# Tuning a helical minibinder against a Streptomyces WXG100 protein

The starting design was a 93-residue minibinder that laid its first two helices along a largely helical target, a WXG100 family type VII secretion protein from Streptomyces.

Target sequence: MADPELQELSKRATQLRSLADHIDGLADSPHKYATTTMKKWAGPHADHTRGELKKWQTKCHDVAEELRKEARECDKTVKEAKKP

Starting binder: DDEEEAEELLLVLLAKVALLITALKRTGATGAVKKVQKLLFDLIAIIFAFPSGNPDNPEKIIEKIKKRAEKSPNPDVKKQLKEAVSVIKKLMA

This is the structural model for those sequences.
Amino acid sequence: MADPELQELSKRATQLRSLADHIDGLADSPHKYATTTMKKWAGPHADHTRGELKKWQTKCHDVAEELRKEARECDKTVKEAKKP
Amino acid sequence: DDEEEAEELLLVLLAKVALLITALKRTGATGAVKKVQKLLFDLIAIIFAFPSGNPDNPEKIIEKIKKRAEKSPNPDVKKQLKEAVSVIKKLMA
């Protein structure tokens, strides 16, 4: 098995995990800003937006876990290719 | 005022999500790109519910981003919003 191809696949796993962490961080920030740091934003539209951002946060966490699953599959392929 | 501030924060978030799509495309993980694109479009739908913006045409989100970029006093926000315009245009093409 060509070492450059395995090294590229291992690098992809690292990149996918880093991007999953970024998505998790992004998912928490806007809900937090909408509910804490924008203290005067009130009313039915603000409440609706907070609710929609919470749903979006959940979807983001689900996607981050999908990226981590893909990263684990990359690592598994590299590990299996190194076996005799 | 307060809604305008909230809209700016969401547009910056949208820009960050769009830039993540660019990073994902470089990994070769095509399925992951499509999943993050869905997150982008879901967030666009949330932003369209703001005042003076009826949901109509995705190209109107590009106009909102450009106007916010020109209006923002923060050079980092201006840069992020301008970079996002390029990415979003390519995704909608």
């Amino acid at each position: 098995m060509a070492d450059p191809e395995l090294q590229e696949l291992s690098k992809r796993a690292t990149q996918l995990r880093s991007l999953a962490d970024h998505i998790d961080g992004l998912a928490d920030s806007p809900h937090k800003y909408a509910t804490t740091t924008m203290k005067k934003w009130a009313g039915p539209h603000a409440d609706h937006t907070r609710g929609e951002l919470k749903k979006w946060q959940t979807k983001c966490h689900d996607v981050a876990e999908e990226l981590r699953k893909e990263a684990r599959e990359c690592d598994k392929t590299v590990k299996e290719a190194k076996k005799p | 005022d307060d809604e305008e501030e909230a809209e700016e924060l969401l547009l910056v978030l949208l820009a960050k999500v769009a830039l993540l799509i660019t990073a994902l495309k470089r990994t070769g993980a095509t399925g992951a790109v499509k999943k993050v694109q869905k997150l982008l479009f879901d967030l666009i739908a949330i932003i369209f519910a703001f005042p003076s913006g009826n949901p109509d045409n995705p190209e109107k989100i590009i106009e909102k981003i450009k106007k916010r970029a020109e209006k923002s006093p923060n050079p980092d926000v201006k840069k992020q919003l301008k970079e996002a315009v390029s990415v979003i245009k390519k995704l909608m093409a």

On binder helix 1, A6, L9, L10, L13, V17, L20 and L24 formed a nonpolar stripe running from the target's W41 and M38, past W56 and L26, to L19 and L67. Helix 2 ran back alongside it, with L39 and L43 against the target's W56, and K35 and D42 forming salt bridges to its E66 and K59.

All structures and changes in binding here came from computation, with nothing measured. Each candidate carried one or more binder swaps and was compared with the incumbent, the best design up to that point.

## G53H

G53H was predicted to be harmless. This binder loop position had no lasting contact with the target as glycine or histidine, so the added ring had no partner. Binder L39 lost its packing against target W56 without apparent cost, and the incumbent stayed.

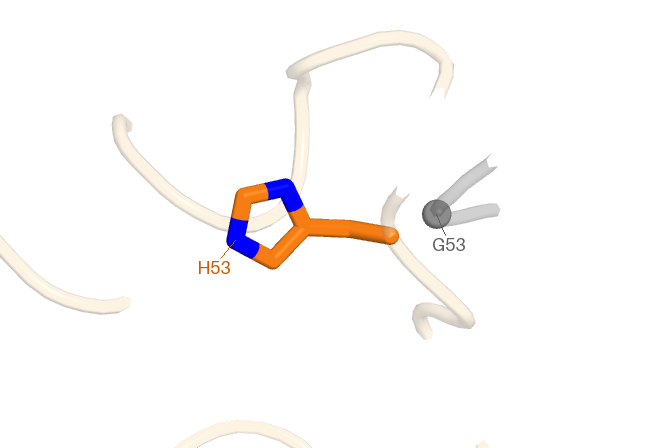
G53H, with no target residue near enough to draw; close-ups show the old side chain in gray, the new in orange and target residues in blue. Here and below, any dashes link polar atoms that lie close in one sampled model; the text goes by what most predictions agree on, which may be fewer bonds.

## A45G

With A45G, the modelled interaction was essentially unchanged. Neither residue at this helix 2 position engaged the target. Glycine usually destabilizes a helix, and contacts with target P30 and T49 did slip elsewhere, but no penalty showed. The swap was not kept.

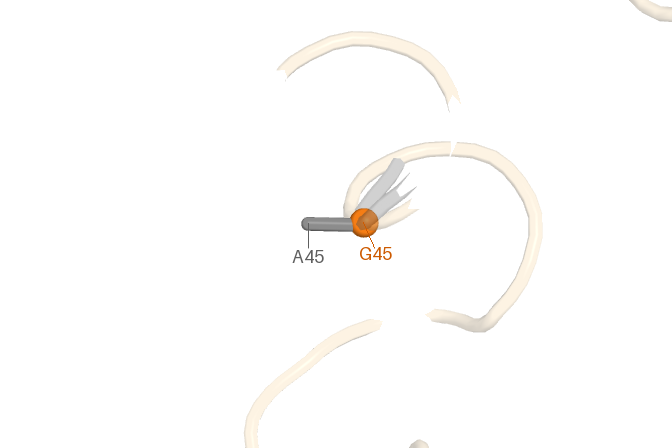
A45G, with no target residue close enough to be shown.

## L9I, K16E and T27M

Together, L9I, K16E and T27M were predicted to be harmless, and the incumbent remained. All lay on binder helix 1. I9 kept target Y33 and traded M38 for T37. E16 touched target L26 as lysine had, suggesting that this contact relied on the side chain's carbon stem more than its charge. M27 stayed against target Q15 but lost the backbone hydrogen bond to R12.

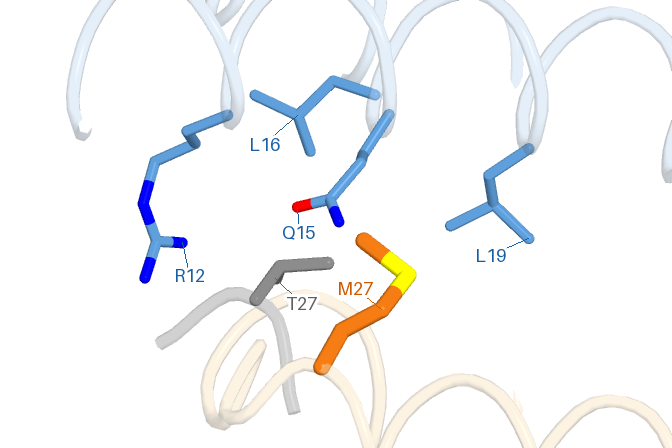
T27M beside target R12, Q15, L16 and L19.

## A49Y

A49Y left the modelled interaction about where it was. On binder helix 2, alanine had made a backbone hydrogen bond to target H45, whereas tyrosine only grazed that residue. Binder E3 also lost its hydrogen bond to H45, so these polar links appeared dispensable. Alanine stayed.

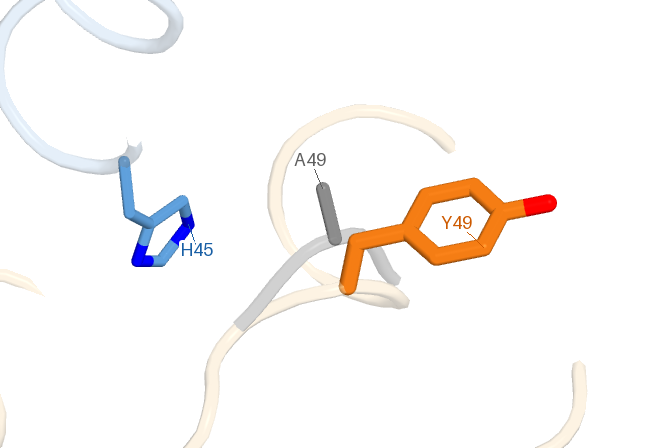
A49Y near target H45.

## L43F

The modelled interaction got weaker with L43F, which was dropped. Leucine on binder helix 2 had rested against target W56, and phenylalanine reached P30 and L53 as well. However, binder L13 shifted from target L26 toward S29 and Y33, while D2 and E3 lost links to target W41 and H45. The larger ring probably displaced helix 1, a reminder that touching more residues need not mean fitting better.

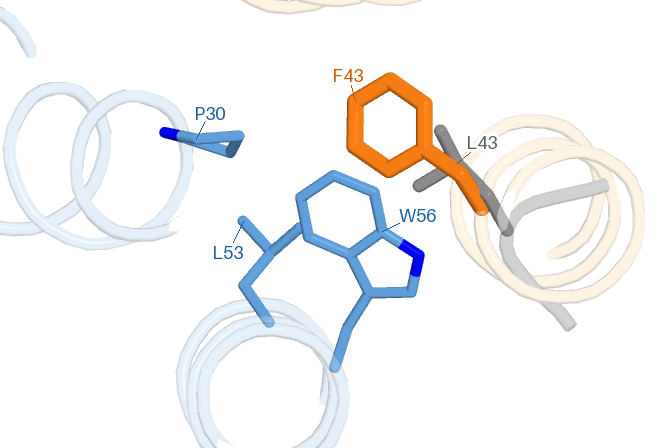
L43F among target P30, L53 and W56.

## E5D, A6G and L10F

The combination of E5D, A6G and L10F was predicted to be harmful and was discarded. Position 5 stayed clear of the target. A6 had nestled against target M38 and W41, but glycine merely brushed Y33. F10 added target P30 and Y33 to leucine's L53 contact, while binder D2 and E3 came away from W41.

Aspartate and glycine both favor helices less than the residues they replaced, so the start of helix 1 may have loosened. This candidate alone could not assign blame.

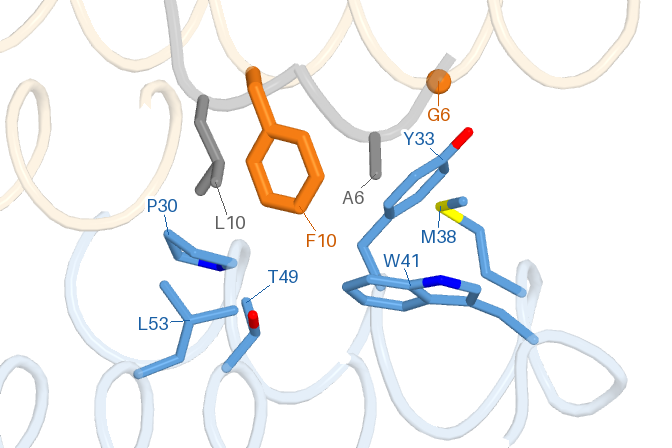
L10F and A6G with target P30, Y33, M38, W41, T49 and L53.

## L10F

On its own, L10F was predicted to be harmless. The ring kept target L53 and reached M38, W41 and T49, while binder D2, E3 and F50 each gave up an interaction. That exchange did not unseat the incumbent. It did suggest that the previous penalty involved E5D or A6G, alone or in combination with the ring.

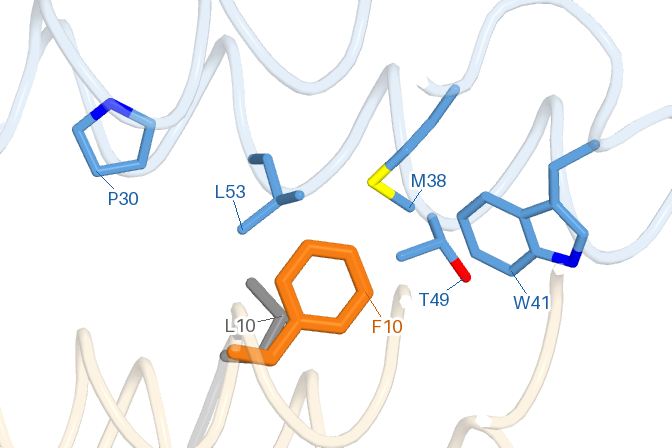
L10F surrounded by target P30, M38, W41, T49 and L53.

## A6W, L39M and L43G

A6W, L39M and L43G together made the modelled interaction far weaker, and none was kept. W6 spread beyond target M38 and W41 to Y33, T49 and L53, while binder D2 and E3 lost their hold nearby. M39 reproduced leucine's contacts with target W56, K59, C60 and V63. G43 hardly reached W56.

A cavity beside W56 and crowding from the new tryptophan were both plausible causes, but the swaps were not separated.

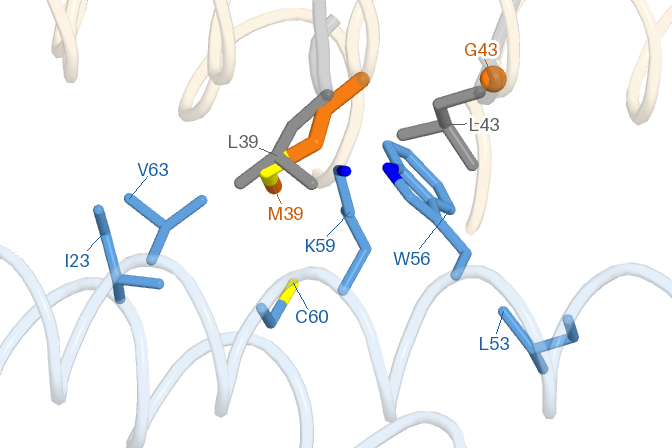
L39M and L43G facing target I23, L53, W56, K59, C60 and V63.

## D2R, K35R and I46T

This candidate, carrying D2R, K35R and I46T, was predicted to be harmful and was set aside. R2 still lay against target K40 and W41, now placing a positive charge near a lysine. R35 preserved the contact with target V63 and the salt bridge to E66. The smaller, more polar T46 kept target E52 but lost L53. Charge repulsion or lost nonpolar packing could have accounted for the decline.

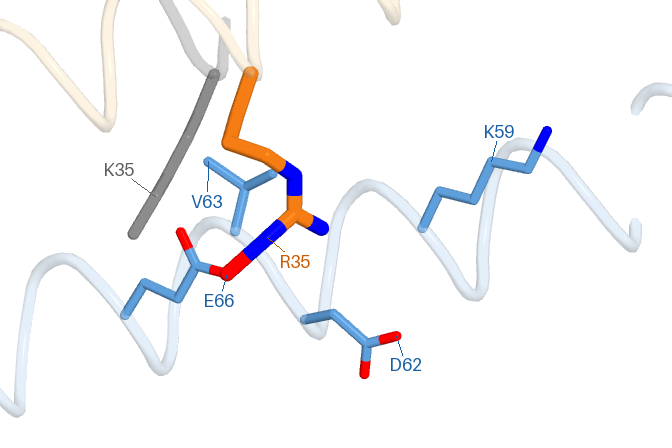
K35R alongside target K59, D62, V63 and E66.

## L13I, K16E and T27M

The modelled interaction held steady with L13I, K16E and T27M, leaving the incumbent in place. I13 retained target P30 and W56 but let go of L26, which E16 still touched. M27 kept the backbone hydrogen bond to target R12 and reached L16 as well as Q15. These exchanges along helix 1 brought no net gain.

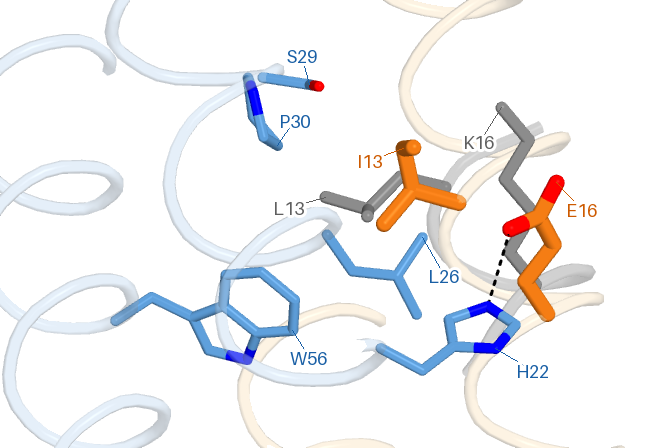
L13I and K16E with target H22, L26, S29, P30 and W56.

## A32L

A32L was predicted to be helpful. Near the start of binder helix 2, alanine had scarcely reached target L67 and E70, and leucine settled against both. The longer side chain probably filled unused space, covering L67 and the carbon stem of E70 without disturbing other contacts. This candidate became the incumbent.

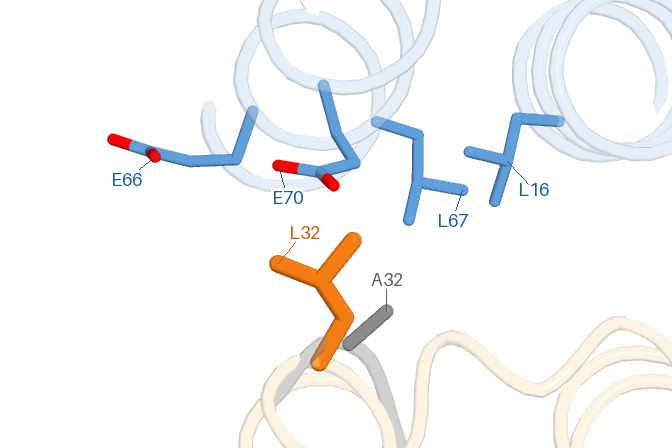
A32L beside target L16, E66, L67 and E70.

## E3V

E3V made no appreciable difference to the modelled interaction. Glutamate near the start of binder helix 1 had leaned on target W41, and the shorter valine only skimmed it. That contact seemed to contribute little, and extra hydrophobicity offered nothing without the reach to use it. E3 stayed.

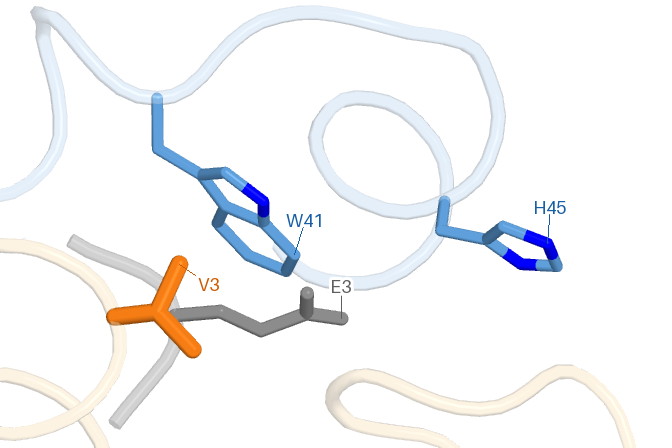
E3V near target W41 and H45.

## L9R, L24W and I46Y

L9R, L24W and I46Y were predicted to be very harmful as a set and were rejected. In the incumbent, L9 had met target Y33, L24 had met L19 and L67, and I46 had met E52, L53 and W56. The candidate could not be placed reliably on the target, so its new contacts were unknown. Adding a charge and two bulky rings to closely fitted nonpolar sites may have been too disruptive, though no single swap could be blamed.

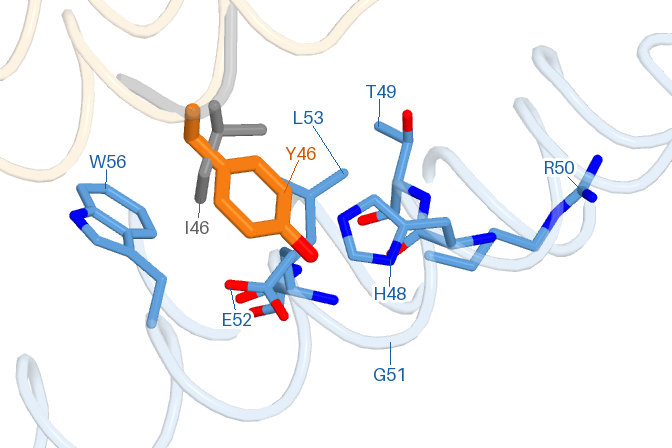
I46Y, with the variant laid onto the earlier design's pose, near target T49, E52, L53 and W56.

## A6L

The modelled interaction got stronger with A6L, which joined A32L in the incumbent. Leucine kept alanine's contacts with target M38 and W41 and added Y33 and L53. Binder L9 and L10 moved against target P30, although L10 left L53, L20 left L26, and A49 lost its bond to H45.

The likely explanation was a hydrophobic pocket that alanine had underfilled. Glycine and tryptophan had both appeared here in candidates predicted to be weaker, consistent with a preference for medium size, though neither was tried alone.

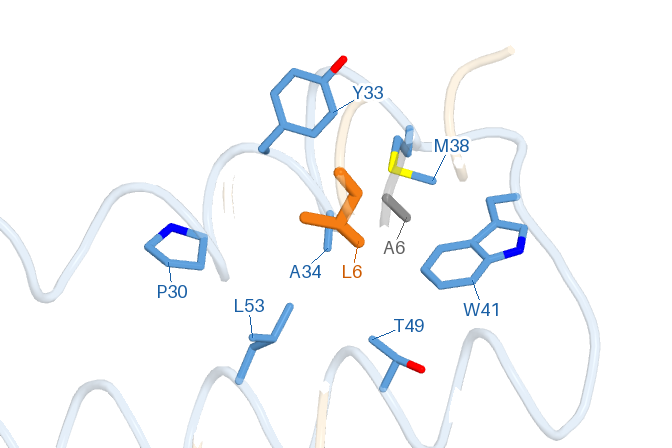
A6L among target P30, Y33, A34, M38, W41, T49 and L53.

## D2Q

D2Q was predicted to be harmless. Glutamine kept aspartate's contact with target M38 and added a hydrogen bond to the backbone of T37. At an exposed helix end, such a bond competes with water, which may explain why it earned nothing. The incumbent was unchanged.

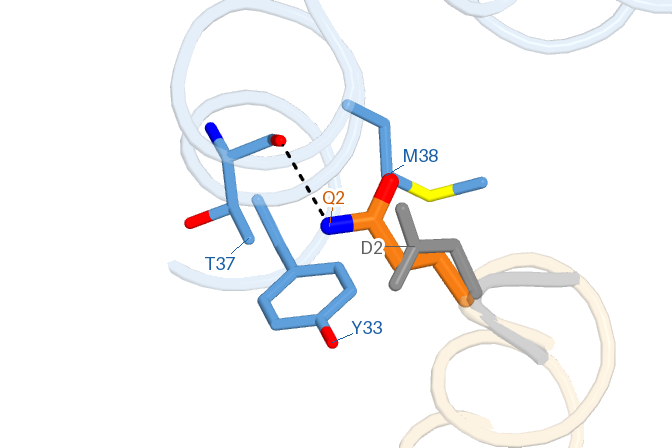
D2Q next to target Y33, T37 and M38.

## L43K

L43K made the modelled interaction far weaker and was dropped. Lysine still lay against target W56, but it brought a charge into a nonpolar part of the interface with no salt bridge to offset it. Helix 1 also shifted: binder L6 gained target P30 and A34, while L13 lost P30 and L20 lost H22. Taken with the phenylalanine result, this suggested that position 43 needed both leucine's size and its nonpolar character.

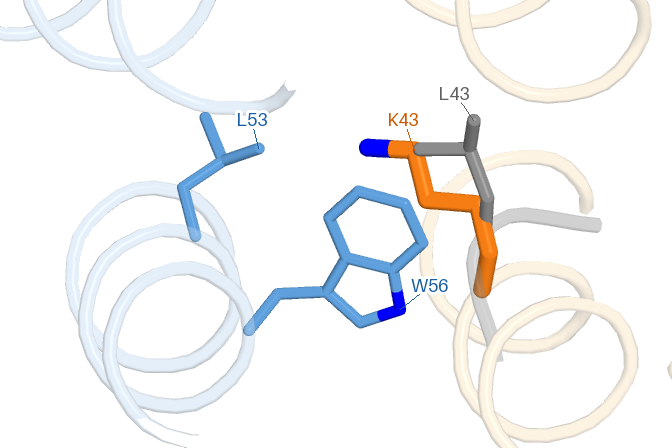
L43K beside target L53 and W56.

## D42E

With D42E, the modelled interaction got neither stronger nor weaker. The longer acid on binder helix 2 preserved the salt bridge to target K59 and also lay along that lysine. Binder I46 picked up target W56, and binder K38 no longer sat near the like-charged K59. Either acid appeared to serve, and aspartate stayed.

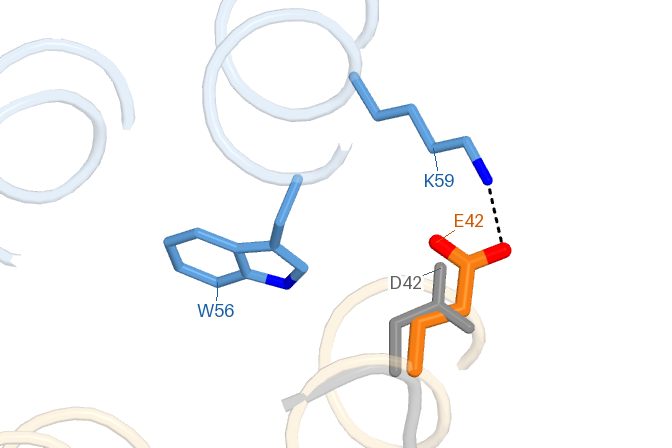
D42E with target W56 and K59.

## D2Q, F50I and I65A

D2Q, F50I and I65A were jointly predicted to be helpful, and all entered the incumbent. Q2 again bonded to the backbone of target T37. At the end of helix 2, F50 had touched target T49, whereas I50 made a backbone hydrogen bond to H45. Position 65, on helix 3, stayed away from the target. Binder A49 regained H45 and L10 regained L53, while V17 lost W56.

Since D2Q alone had been neutral, the gain probably needed F50I, I65A or both. A smaller residue at 50 may have let the helix settle closer, but the contacts did not resolve this.

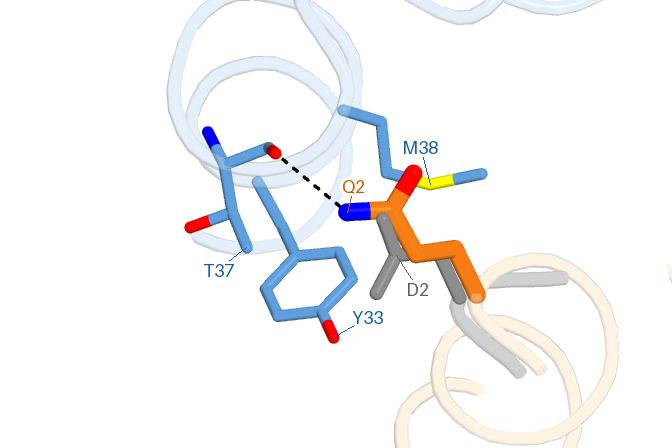
D2Q shown with target Y33, T37 and M38.

## K16E, L20I and T27M

The modelled interaction got weaker with K16E, L20I and T27M, so the incumbent stood. E16 added a hydrogen bond to target H22, I20 kept leucine's contacts with L19, H22 and I23, and M27 extended its packing to R12 and L16. Elsewhere, binder L9, L24 and A29 lost target P30, L67 and L16, respectively.

K16E and T27M had been tolerated in earlier combinations, casting suspicion on isoleucine, whose branch near the backbone may have shifted helix 1. The incumbent had changed since then, however, so this remained an inference.

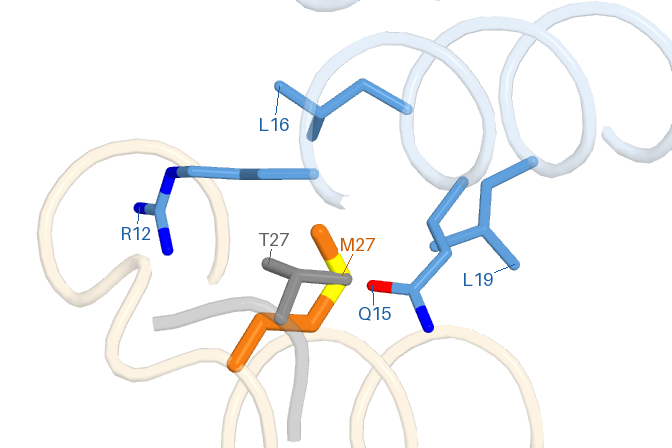
T27M with target R12, Q15, L16 and L19 around it.

## The final design

The best design overall carried D2Q, A6L, A32L, F50I and I65A. Its modelled interaction was far stronger than that of the starting design, and its interface was predicted with confidence.

Final binder: DQEEELEELLLVLLAKVALLITALKRTGATGLVKKVQKLLFDLIAIIFAIPSGNPDNPEKIIEKAKKRAEKSPNPDVKKQLKEAVSVIKKLMA

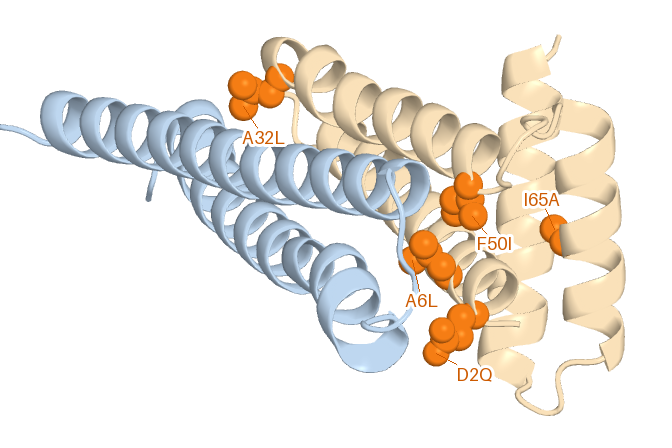
The whole final complex, with the target in pale blue, the binder in pale orange and side chains that differ from the start as orange spheres.

## What this target wants from a binder

The predictions favored a continuous nonpolar face built from medium-sized side chains. Binder L9, L10, L13, L20 and L24 covered the target from Y33 and P30 to L19, while L39, L43 and I46 gathered around its W56. The clearest predicted gains came from replacing alanine with leucine toward either end: position 6 against target Y33, M38, W41 and L53, and position 32 against target L67 and E70.

Polar positions appeared more forgiving. Either acid at binder position 42 paired with target K59, and a new hydrogen bond from position 2 did little alone. The end of helix 2 sat well by target H45 with isoleucine at 50, though that swap's benefit was never isolated.

Above all, the predictions favored keeping leucine at binder position 43 and avoiding a charge or an aromatic ring there. Less certainly, because the swaps came in groups, they argued against glycine or tryptophan at 6, isoleucine at 20, and bulky rings at 24 and 46. Extra bulk was predicted to pay where a small residue had left room beside a hydrophobic patch.